Reading a designed interface on a PemK/MazF family toxin, one mutation at a time

The target is a type II toxin-antitoxin system PemK/MazF family toxin from *Sporosarcina* sp. BP05, and the sequence used here may be one domain of it.

Target sequence: GRIVNVNYGENVGFEKNLTRPSIIVSVDSSNQSSGNVLVIPMTKKTNKAKGSRPFRLLKSQYLLLKSNYTGLAFDSVVQCEDIRSVSKARLGDLLDTVTEEDMKEIDKRLSYIIGL

Starting binder, 70 residues: SIRAVLAPVVDGMIRGEAGGIAAAEALLSPYASPETVRRFVERFERMYRRGRIDAETLFQLLMLVDRLLS

The predicted pose of the binder on its target:
């Protein structure tokens, strides 16, 4: 459950790189032997409540509070529906580690998304 | 190794046409119903067929399934 910065894009003329905090969810033995890892991206809570829209979580999502994570600058929504494989070359700084309790809740959302 | 155990499932997923389901059922029947196995295998096969993931990612997804079923 490590939280790391991940570079999801590269500039293709006019767009800047999109770096987002993300949770590594692939197992440690696979992480050592593979050039890729499975990650779940996160977004700021405020992005989910823009304008007059109230804050809302999808069934596939879970909120991490910055007060519980010194490595997070914002309350952050874990978007399990966006799980993806990324090259290790895209991984940046280690920010924090998901608590056991929060990881159990994230695992419920992962199970829902996968069909378990 | 875990990769050797999962290789028949990954090979079946790559071949398609229920090959991944049969191999996964053979491995996971004590831990997951046939309906559950069909659901995740079909999702993973679809992702692979569409070019969204490669064979290494199939191994990683199956290892994640194993962790979630524990």
């Amino acid at each position: 459950g490590r939280i790391v910065n991940v570079n999801y894009g590269e500039n293709v003329g006019f767009e800047k790189n999109l770096t987002r905090p993300s949770i590594i969810v692939s197992v440690d033995s696979s992480n050592q032997s593979s050039g890729n890892v499975l990650v779940i991206p996160m977004t700021k809570k405020t992005n989910k409540a823009k304008g007059s829209r109230p804050f809302r979580l999808l069934k596939s999502q879970y909120l991490l509070l910055k007060s519980n994570y010194t490595g997070l600058a914002f309350d952050s929504v874990v978007q399990c529906e966006d799980i993806r494989s990324v090259s290790k070359a895209r991984l940046g700084d280690l920010l924090d580690t998901v608590t056991e309790e929060d990881m159990k809740e994230i695992d419920k959302r992962l199970s829902y998304i996968i069909g378990l | 190794s875990i990769r050797a155990v999962l290789a028949p499932v990954v090979d079946g997923m790559i071949r398609g046409e229920a090959g991944g389901i049969a191999a996964a059922e053979a491995l996971l029947s004590p831990y997951a119903s046939p309906e559950t196995v069909r659901r995740f295998v079909e999702r993973f096969e679809r992702m692979y067929r569409r070019g969204r993931i490669d064979a290494e990612t199939l191994f990683q997804l199956l290892m994640l399934v194993d962790r979630l079923l524990s």

Nothing here was measured in a laboratory: the structures and the effects of the mutations alike are computed by a structure prediction model.

The first step makes two mutations in the starting binder, p.Phe40Gln/p.Arg67Gln, one in helix 3 and one in helix 4. The predicted effect is strongly negative, so the starting binder remains the current lead. Before the change, the binder's Phe40 packs against the target's Leu116, while its Arg67 packs on the target's Val27 and forms a salt bridge with the target's Asp107. With both glutamines in place, the model no longer settles on a trustworthy placement for the binder. Glutamine is polar and carries no charge, so it probably replaces neither the greasy contact nor the charge pair. The two mutations came together, so their shares of the loss can't be separated.

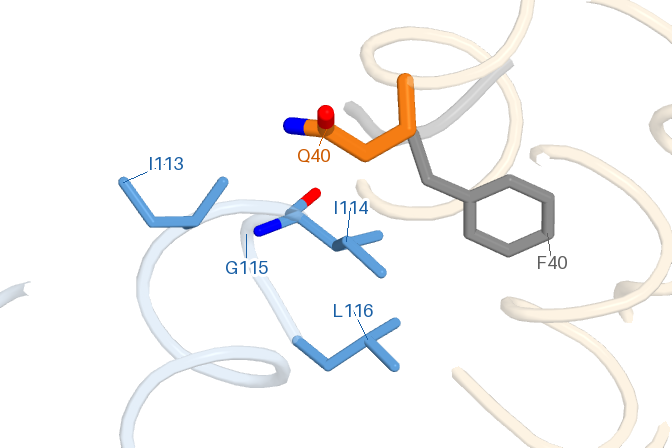
Close-up of p.Phe40Gln, with the old side chain in gray, the new one in orange, and the target's Ile113, Ile114, Gly115 and Leu116 in blue. Only one of the repeated predictions is pictured each time, with dashes for its possible hydrogen bonds; only those that persist from model to model count as bonds in the text.

Position 40 changes in the second step too, this time alongside a loop residue: p.Phe40Met/p.Ile53Phe. The predicted effect is positive, and this double mutant becomes the current lead. Met40 still packs on the target's Leu116, as the phenylalanine did. Ile53 had no steady contact with the target, whereas Phe53 packs on the target's Ile83. Nearby, the binder's Arg43 gains a hydrogen bond to the backbone of the target's Tyr112, and its Arg52 gains one to the backbone of Glu81. There is a price, as the binder's Thr57 loses its contacts with the target's Ser85. The larger, aromatic side chain at 53 may help by reaching a hydrophobic neighbor, but the gain belongs to the pair.

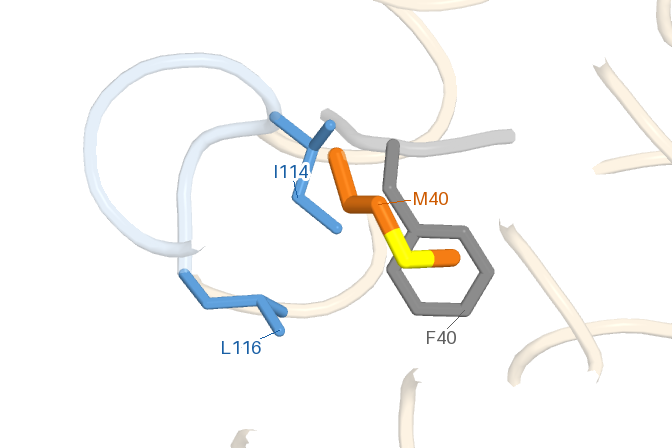
Close-up of p.Phe40Met, with the target's Ile114 and Leu116.

Next come two mutations in helix 4, p.Glu56His/p.Leu64Ile. The predicted effect is negative, by a plain margin, and the current lead stays as it was. In that lead, the binder's Glu56 hydrogen-bonds to the target's Ser34 and packs on Asn36 and Ser85. His56 keeps the hydrogen bond but packs only on Ser34. The binder's Leu64 rests on the target's Val25 and Ser26, while Ile64 makes only slight contact with Val25, Val27 and Leu110. Isoleucine is as greasy as leucine but branches differently, so shape may matter at 64. The pairing leaves that unproven.

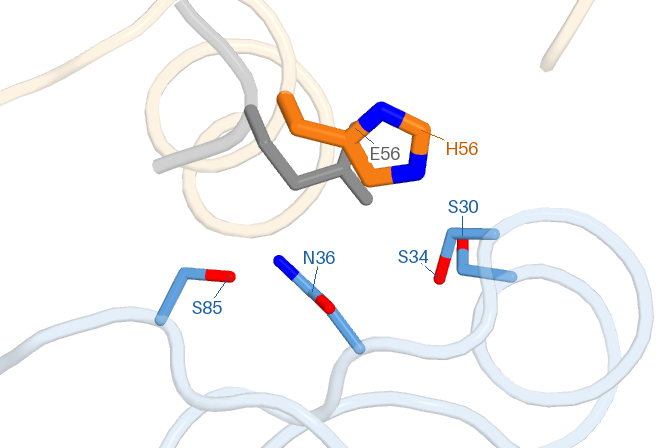
Close-up of p.Glu56His, with the target's Ser30, Ser34, Asn36 and Ser85.

Helix 4 also hosts the next pair, p.Glu56Asp/p.Gln60Ala. The predicted effect is neutral, and the mutations are not carried forward. Asp56 hydrogen-bonds to the target's Asn36 instead of Ser34. The change at 60 looks more drastic: Gln60 hydrogen-bonds to the target's Ser30 and to the backbone of Asn36 and Leu38, and packs on Val37 and Leu38, whereas Ala60 keeps only the packing on Leu38. So many lost contacts would suggest a penalty, and the contacts don't explain why none appears.

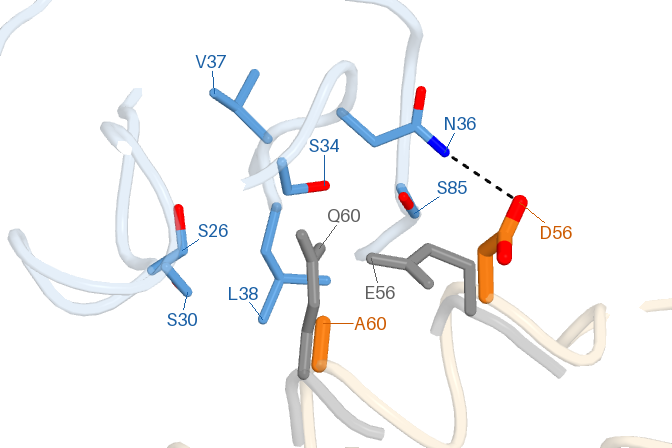
Close-up of p.Gln60Ala and p.Glu56Asp, with the target's Ser26, Ser30, Ser34, Asn36, Val37, Leu38 and Ser85.

A single mutation in helix 3 follows: p.Arg43Met. The predicted effect is strongly negative, and the current lead holds. Arg43 hydrogen-bonds to the backbone of the target's Tyr112 and Ile113 and packs on Ile114 and Gly115. Met43 keeps only the packing on Ile114. Other contacts slip as well: the binder's Phe44 leaves Ile114, Phe53 leaves Ile83, and Arg52 loses its hydrogen bond to the backbone of Glu81. Methionine is about as long as arginine but is not polar enough to replace those hydrogen bonds, which probably accounts for much of the loss.

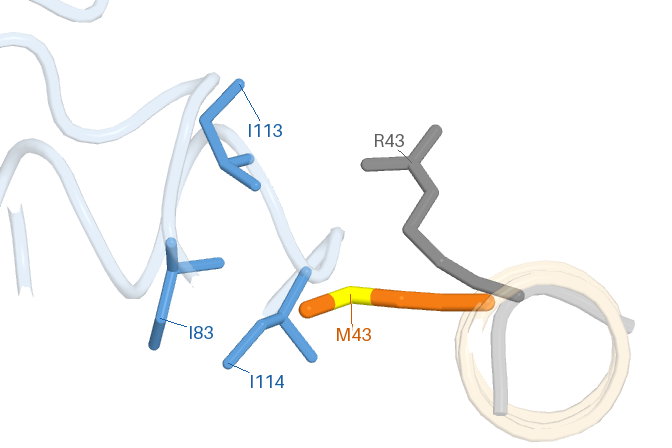
Close-up of p.Arg43Met, the old binder laid onto the new pose, with the target's Ile83, Ile113 and Ile114.

Back in helix 4, the next step is p.Thr57Val. Its predicted effect is neutral, and the current lead is kept. Thr57 hydrogen-bonds to the backbone of the target's Ser85. Val57 can't do that, but it packs on the target's Leu38, Arg84 and Ser85. The likely reading is a trade, with added greasy contact making up for a lost hydrogen bond.

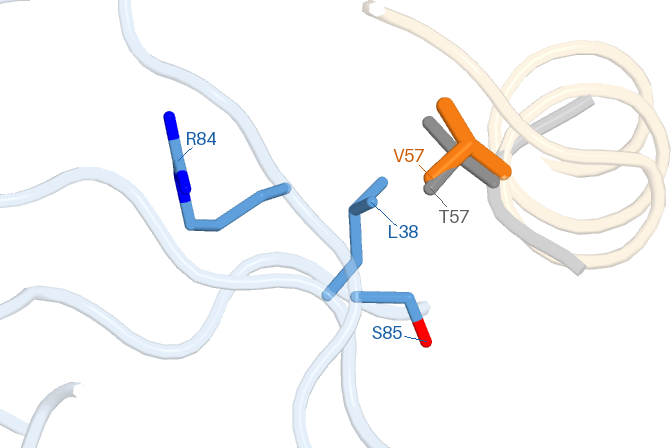
Close-up of p.Thr57Val, with the target's Leu38, Arg84 and Ser85.

Then p.Leu64Asn is tried alone in helix 4. The predicted effect is strongly negative, leaving the lead unchanged. Asn64 still packs on the target's Ser26 and gains a hydrogen bond to the backbone of Val27, but it gives up Leu64's packing on Val25. Farther along the helix, the binder's Leu68 also loses its hold on the target's Leu116. The new hydrogen bond evidently doesn't compensate, perhaps because asparagine is too polar for a spot where leucine meets a valine.

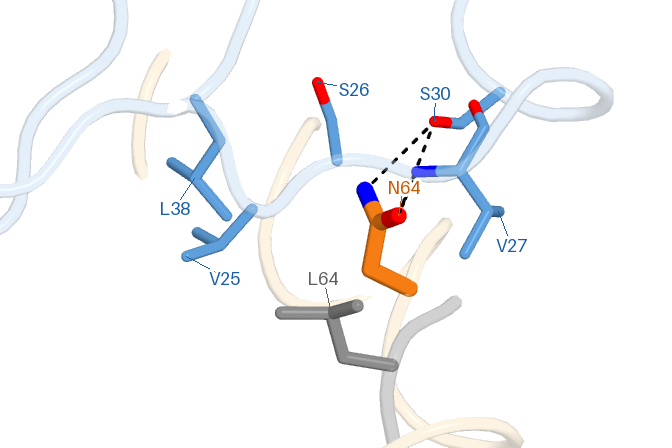
Close-up of p.Leu64Asn, with the target's Val25, Ser26, Val27, Ser30 and Leu38.

Two arginines of helix 3 change in the next step, p.Arg39Lys/p.Arg43Glu. The predicted effect is plainly negative, and neither mutation is kept. Arg39 hydrogen-bonds to the backbone of the target's Gly115 and packs on it, while Lys39 just grazes that glycine. Glu43 packs on the target's Ile114 but loses the hydrogen bonds to the backbone of Tyr112 and Ile113, along with the contact to Gly115. Glutamate also reverses the charge at 43. The lost hydrogen bonds offer a reasonable explanation, though the step can't say which position matters more.

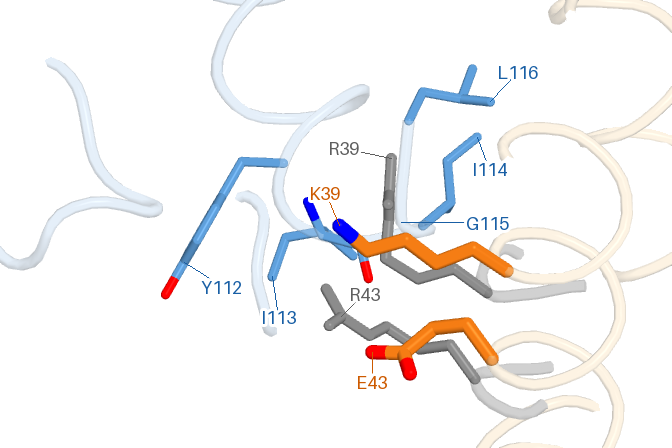
Close-up of p.Arg43Glu and p.Arg39Lys, with the target's Tyr112, Ile113, Ile114, Gly115 and Leu116.

The following step joins helix 3 and helix 4 with p.Arg43Asn/p.Thr57Val. The predicted effect is strongly negative, so the lead stands. Val57 makes the same contacts as it does alone, where its effect is neutral, so the trouble more likely comes from Asn43. That residue still hydrogen-bonds to the target's backbone, at Ile113 and Ile114, but it loses Tyr112 and the packing on Gly115. Asparagine is much shorter than arginine, and reduced reach may be the problem.

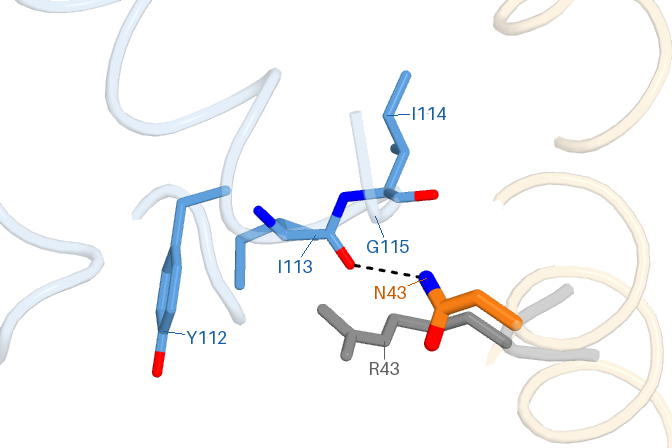
Close-up of p.Arg43Asn, with the target's Tyr112, Ile113, Ile114 and Gly115.

In helix 4, p.Glu56Met/p.Leu64Arg comes next. The predicted effect is strongly negative, and the current lead is untouched. Met56 keeps the packing on the target's Asn36 and Ser85 but loses the hydrogen bond to Ser34. Arg64 looks busy on paper: it packs on the target's Val25, hydrogen-bonds to that residue's backbone and forms a salt bridge with Asp107. The contacts alone don't explain so large a loss. One possibility is that a charged side chain fits poorly where a greasy leucine sat, but the two mutations can't be told apart.

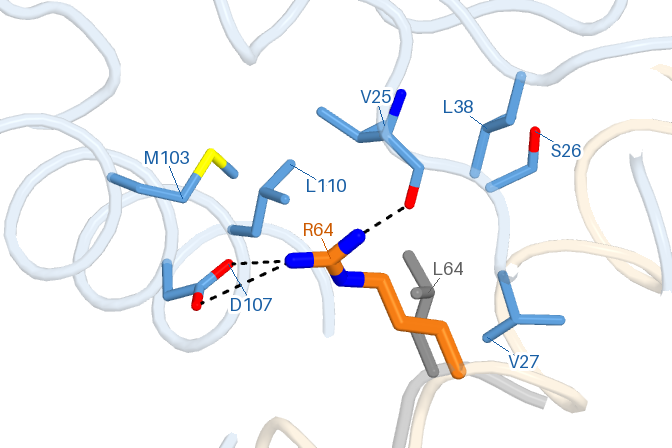
Close-up of p.Leu64Arg, with the target's Val25, Ser26, Val27, Leu38, Met103, Asp107 and Leu110.

Position 67 of helix 4 now changes on its own, as p.Arg67Met. The predicted effect is strongly negative, and arginine stays in the lead. Arg67 forms a salt bridge with the target's Asp107, whereas Met67 packs on Val27 instead. Methionine has no charge to pair with the aspartate, which is the simplest explanation for the loss.

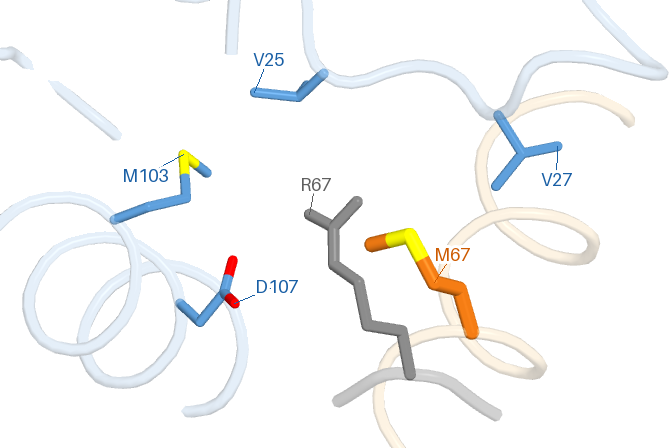
Close-up of p.Arg67Met, with the target's Val25, Val27, Met103 and Asp107.

One mutation in each of the two contacting helices makes up p.Arg39Met/p.Leu64His. The predicted effect is strongly negative, and the lead is retained. The model finds no placement of this variant that it trusts, so there are no new contacts to read. What is at stake is clear from the lead: Arg39's hydrogen bond to the backbone of the target's Gly115, and Leu64's packing on Val25 and Ser26. Methionine is poorly suited to the first role, and histidine is more polar than the second seems to favor. Their shares remain unknown.

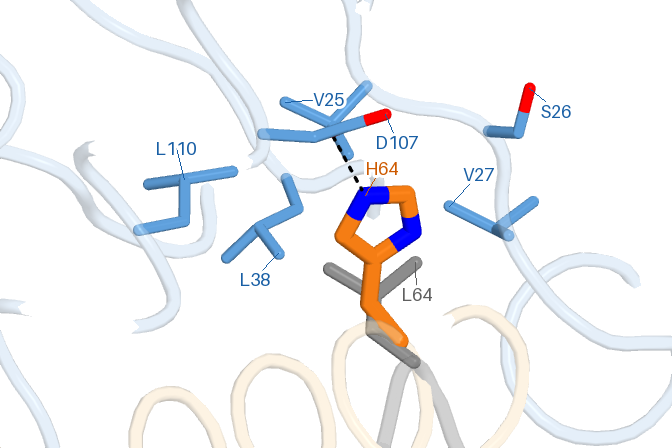
Close-up of p.Leu64His, with the target's Val25, Ser26, Val27, Leu38, Asp107 and Leu110.

Position 60 of helix 4 is revisited alone, with p.Gln60Tyr. The predicted effect is strongly negative, so the glutamine stays. Tyr60 hydrogen-bonds to the target's Ser34 and packs on Asn36, Leu38 and Ser85, but loses Gln60's hydrogen bonds to Ser30 and to the backbone of Asn36 and Leu38. Its neighbors shift too, as the binder's Leu61 leaves Leu38 and its Leu64 leaves Val25. Since the small alanine was tolerated here alongside p.Glu56Asp, the bulk of tyrosine is a likelier culprit than the missing hydrogen bonds.

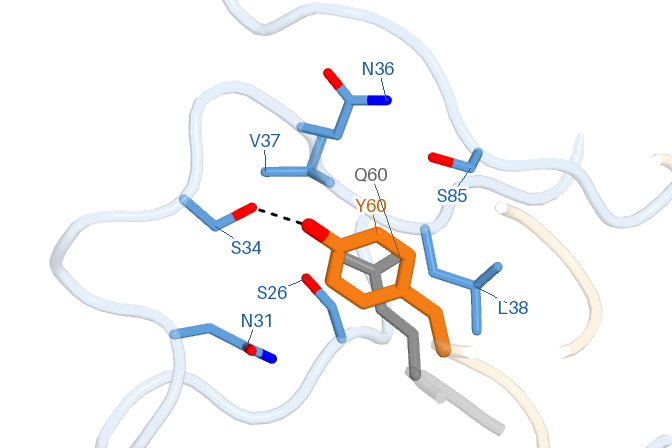
Close-up of p.Gln60Tyr, with the target's Ser26, Asn31, Ser34, Asn36, Val37, Leu38 and Ser85.

The loop and helix 4 change together in p.Phe53Leu/p.Val65Ile. The predicted effect is negative, again plainly, and the lead does not move. Phe53 packs on the target's Ile83, which Leu53 hardly reaches. Val65 packs on the target's Leu116, while Ile65 makes only faint contact with Ile114 and Leu116. Leucine is smaller than phenylalanine and not aromatic, which may explain the weaker contact at 53, but the cost can't be divided between the two.

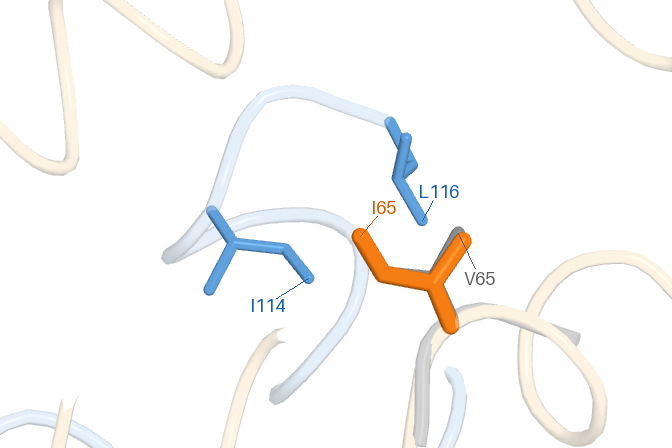
Close-up of p.Val65Ile, with the target's Ile114 and Leu116.

Helix 3 is the site of the next mutation, p.Met47Arg. The predicted effect is positive, and the variant becomes the current lead. Met47 had no steady contact with the target. Arg47 hydrogen-bonds to the backbone of Glu81 and packs on Ile113. The binder's Arg43 gives up its hydrogen bond to the backbone of Ile113 but keeps the one to Tyr112. A long, polar side chain appears to put an idle position to work.

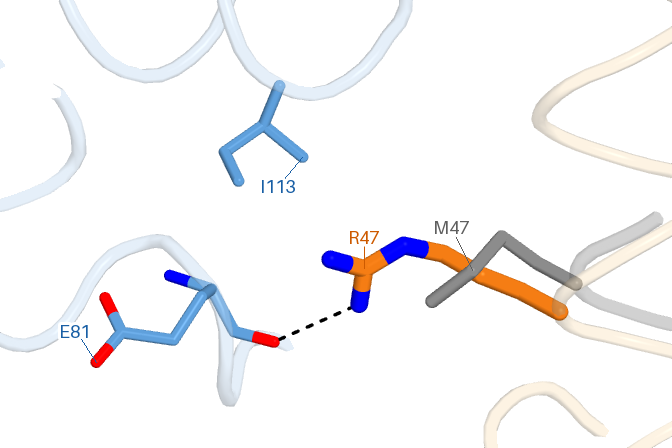
Close-up of p.Met47Arg, with the target's Glu81 and Ile113.

On this new lead, the next step is p.Arg43Tyr/p.Leu61Val, spanning helices 3 and 4. The predicted effect is plainly negative, and the lead keeps its arginine and leucine. Tyr43 packs on the target's Ile113 and Ile114, but the hydrogen bond to the backbone of Tyr112 and the packing on Gly115 are gone. Val61 still packs on Leu38, as the leucine did. The binder's Arg52 also loses its salt bridge with Asp82. The missing hydrogen bond at 43 is a plausible cause, though the pairing leaves some doubt.

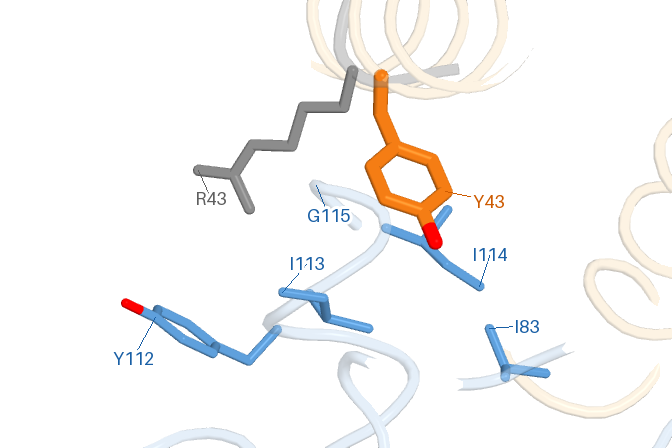
Close-up of p.Arg43Tyr, with the target's Ile83, Tyr112, Ile113, Ile114 and Gly115.

The best design overall is therefore the starting binder with p.Phe40Met/p.Met47Arg/p.Ile53Phe. Compared with the start, its predicted effect is strongly positive, and the model is confident in its interface.

Final design: SIRAVLAPVVDGMIRGEAGGIAAAEALLSPYASPETVRRMVERFERRYRRGRFDAETLFQLLMLVDRLLS

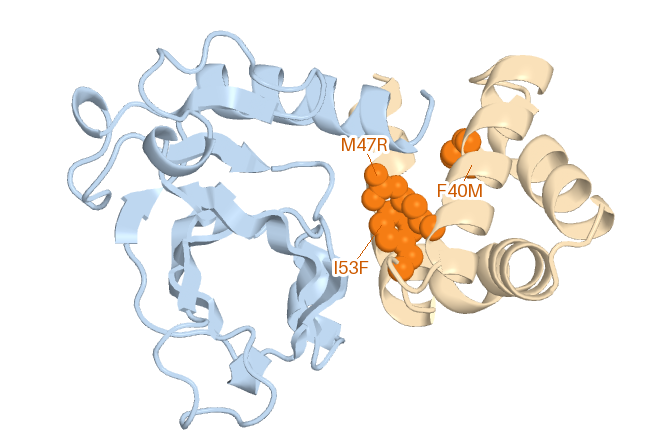
The whole final complex, with the target in pale blue, the binder in pale orange, and the side chains that differ from the start as orange spheres.

What does this target want from a binder? In helix 3, the predictions favor arginine at 43, where methionine, glutamate, asparagine and tyrosine all fare worse. Each of them loses the hydrogen bond to the backbone of Tyr112 and the packing on Gly115. Arginine at 47 is favored over methionine, and arginine at 39 looks worth keeping, though it was only changed alongside other residues. Position 40 seems to want a greasy side chain against Leu116, with the same caution.

In helix 4, the predictions favor arginine at 67, facing Asp107, and leucine at 64, near Val25. Asparagine fails at 64 on its own, and isoleucine, arginine and histidine fail there in company. Position 60 is best kept free of bulky aromatics, while 57 accepts either threonine or valine. Glutamate at 56 is a reasonable default, since aspartate was neutral alongside p.Gln60Ala. In the loop, phenylalanine at 53 appears to suit Ile83, although no step tests it alone. Above all, the predictions advise against trading away the arginines that reach the target's backbone or its acids, and against putting polar groups where leucine 64 packs.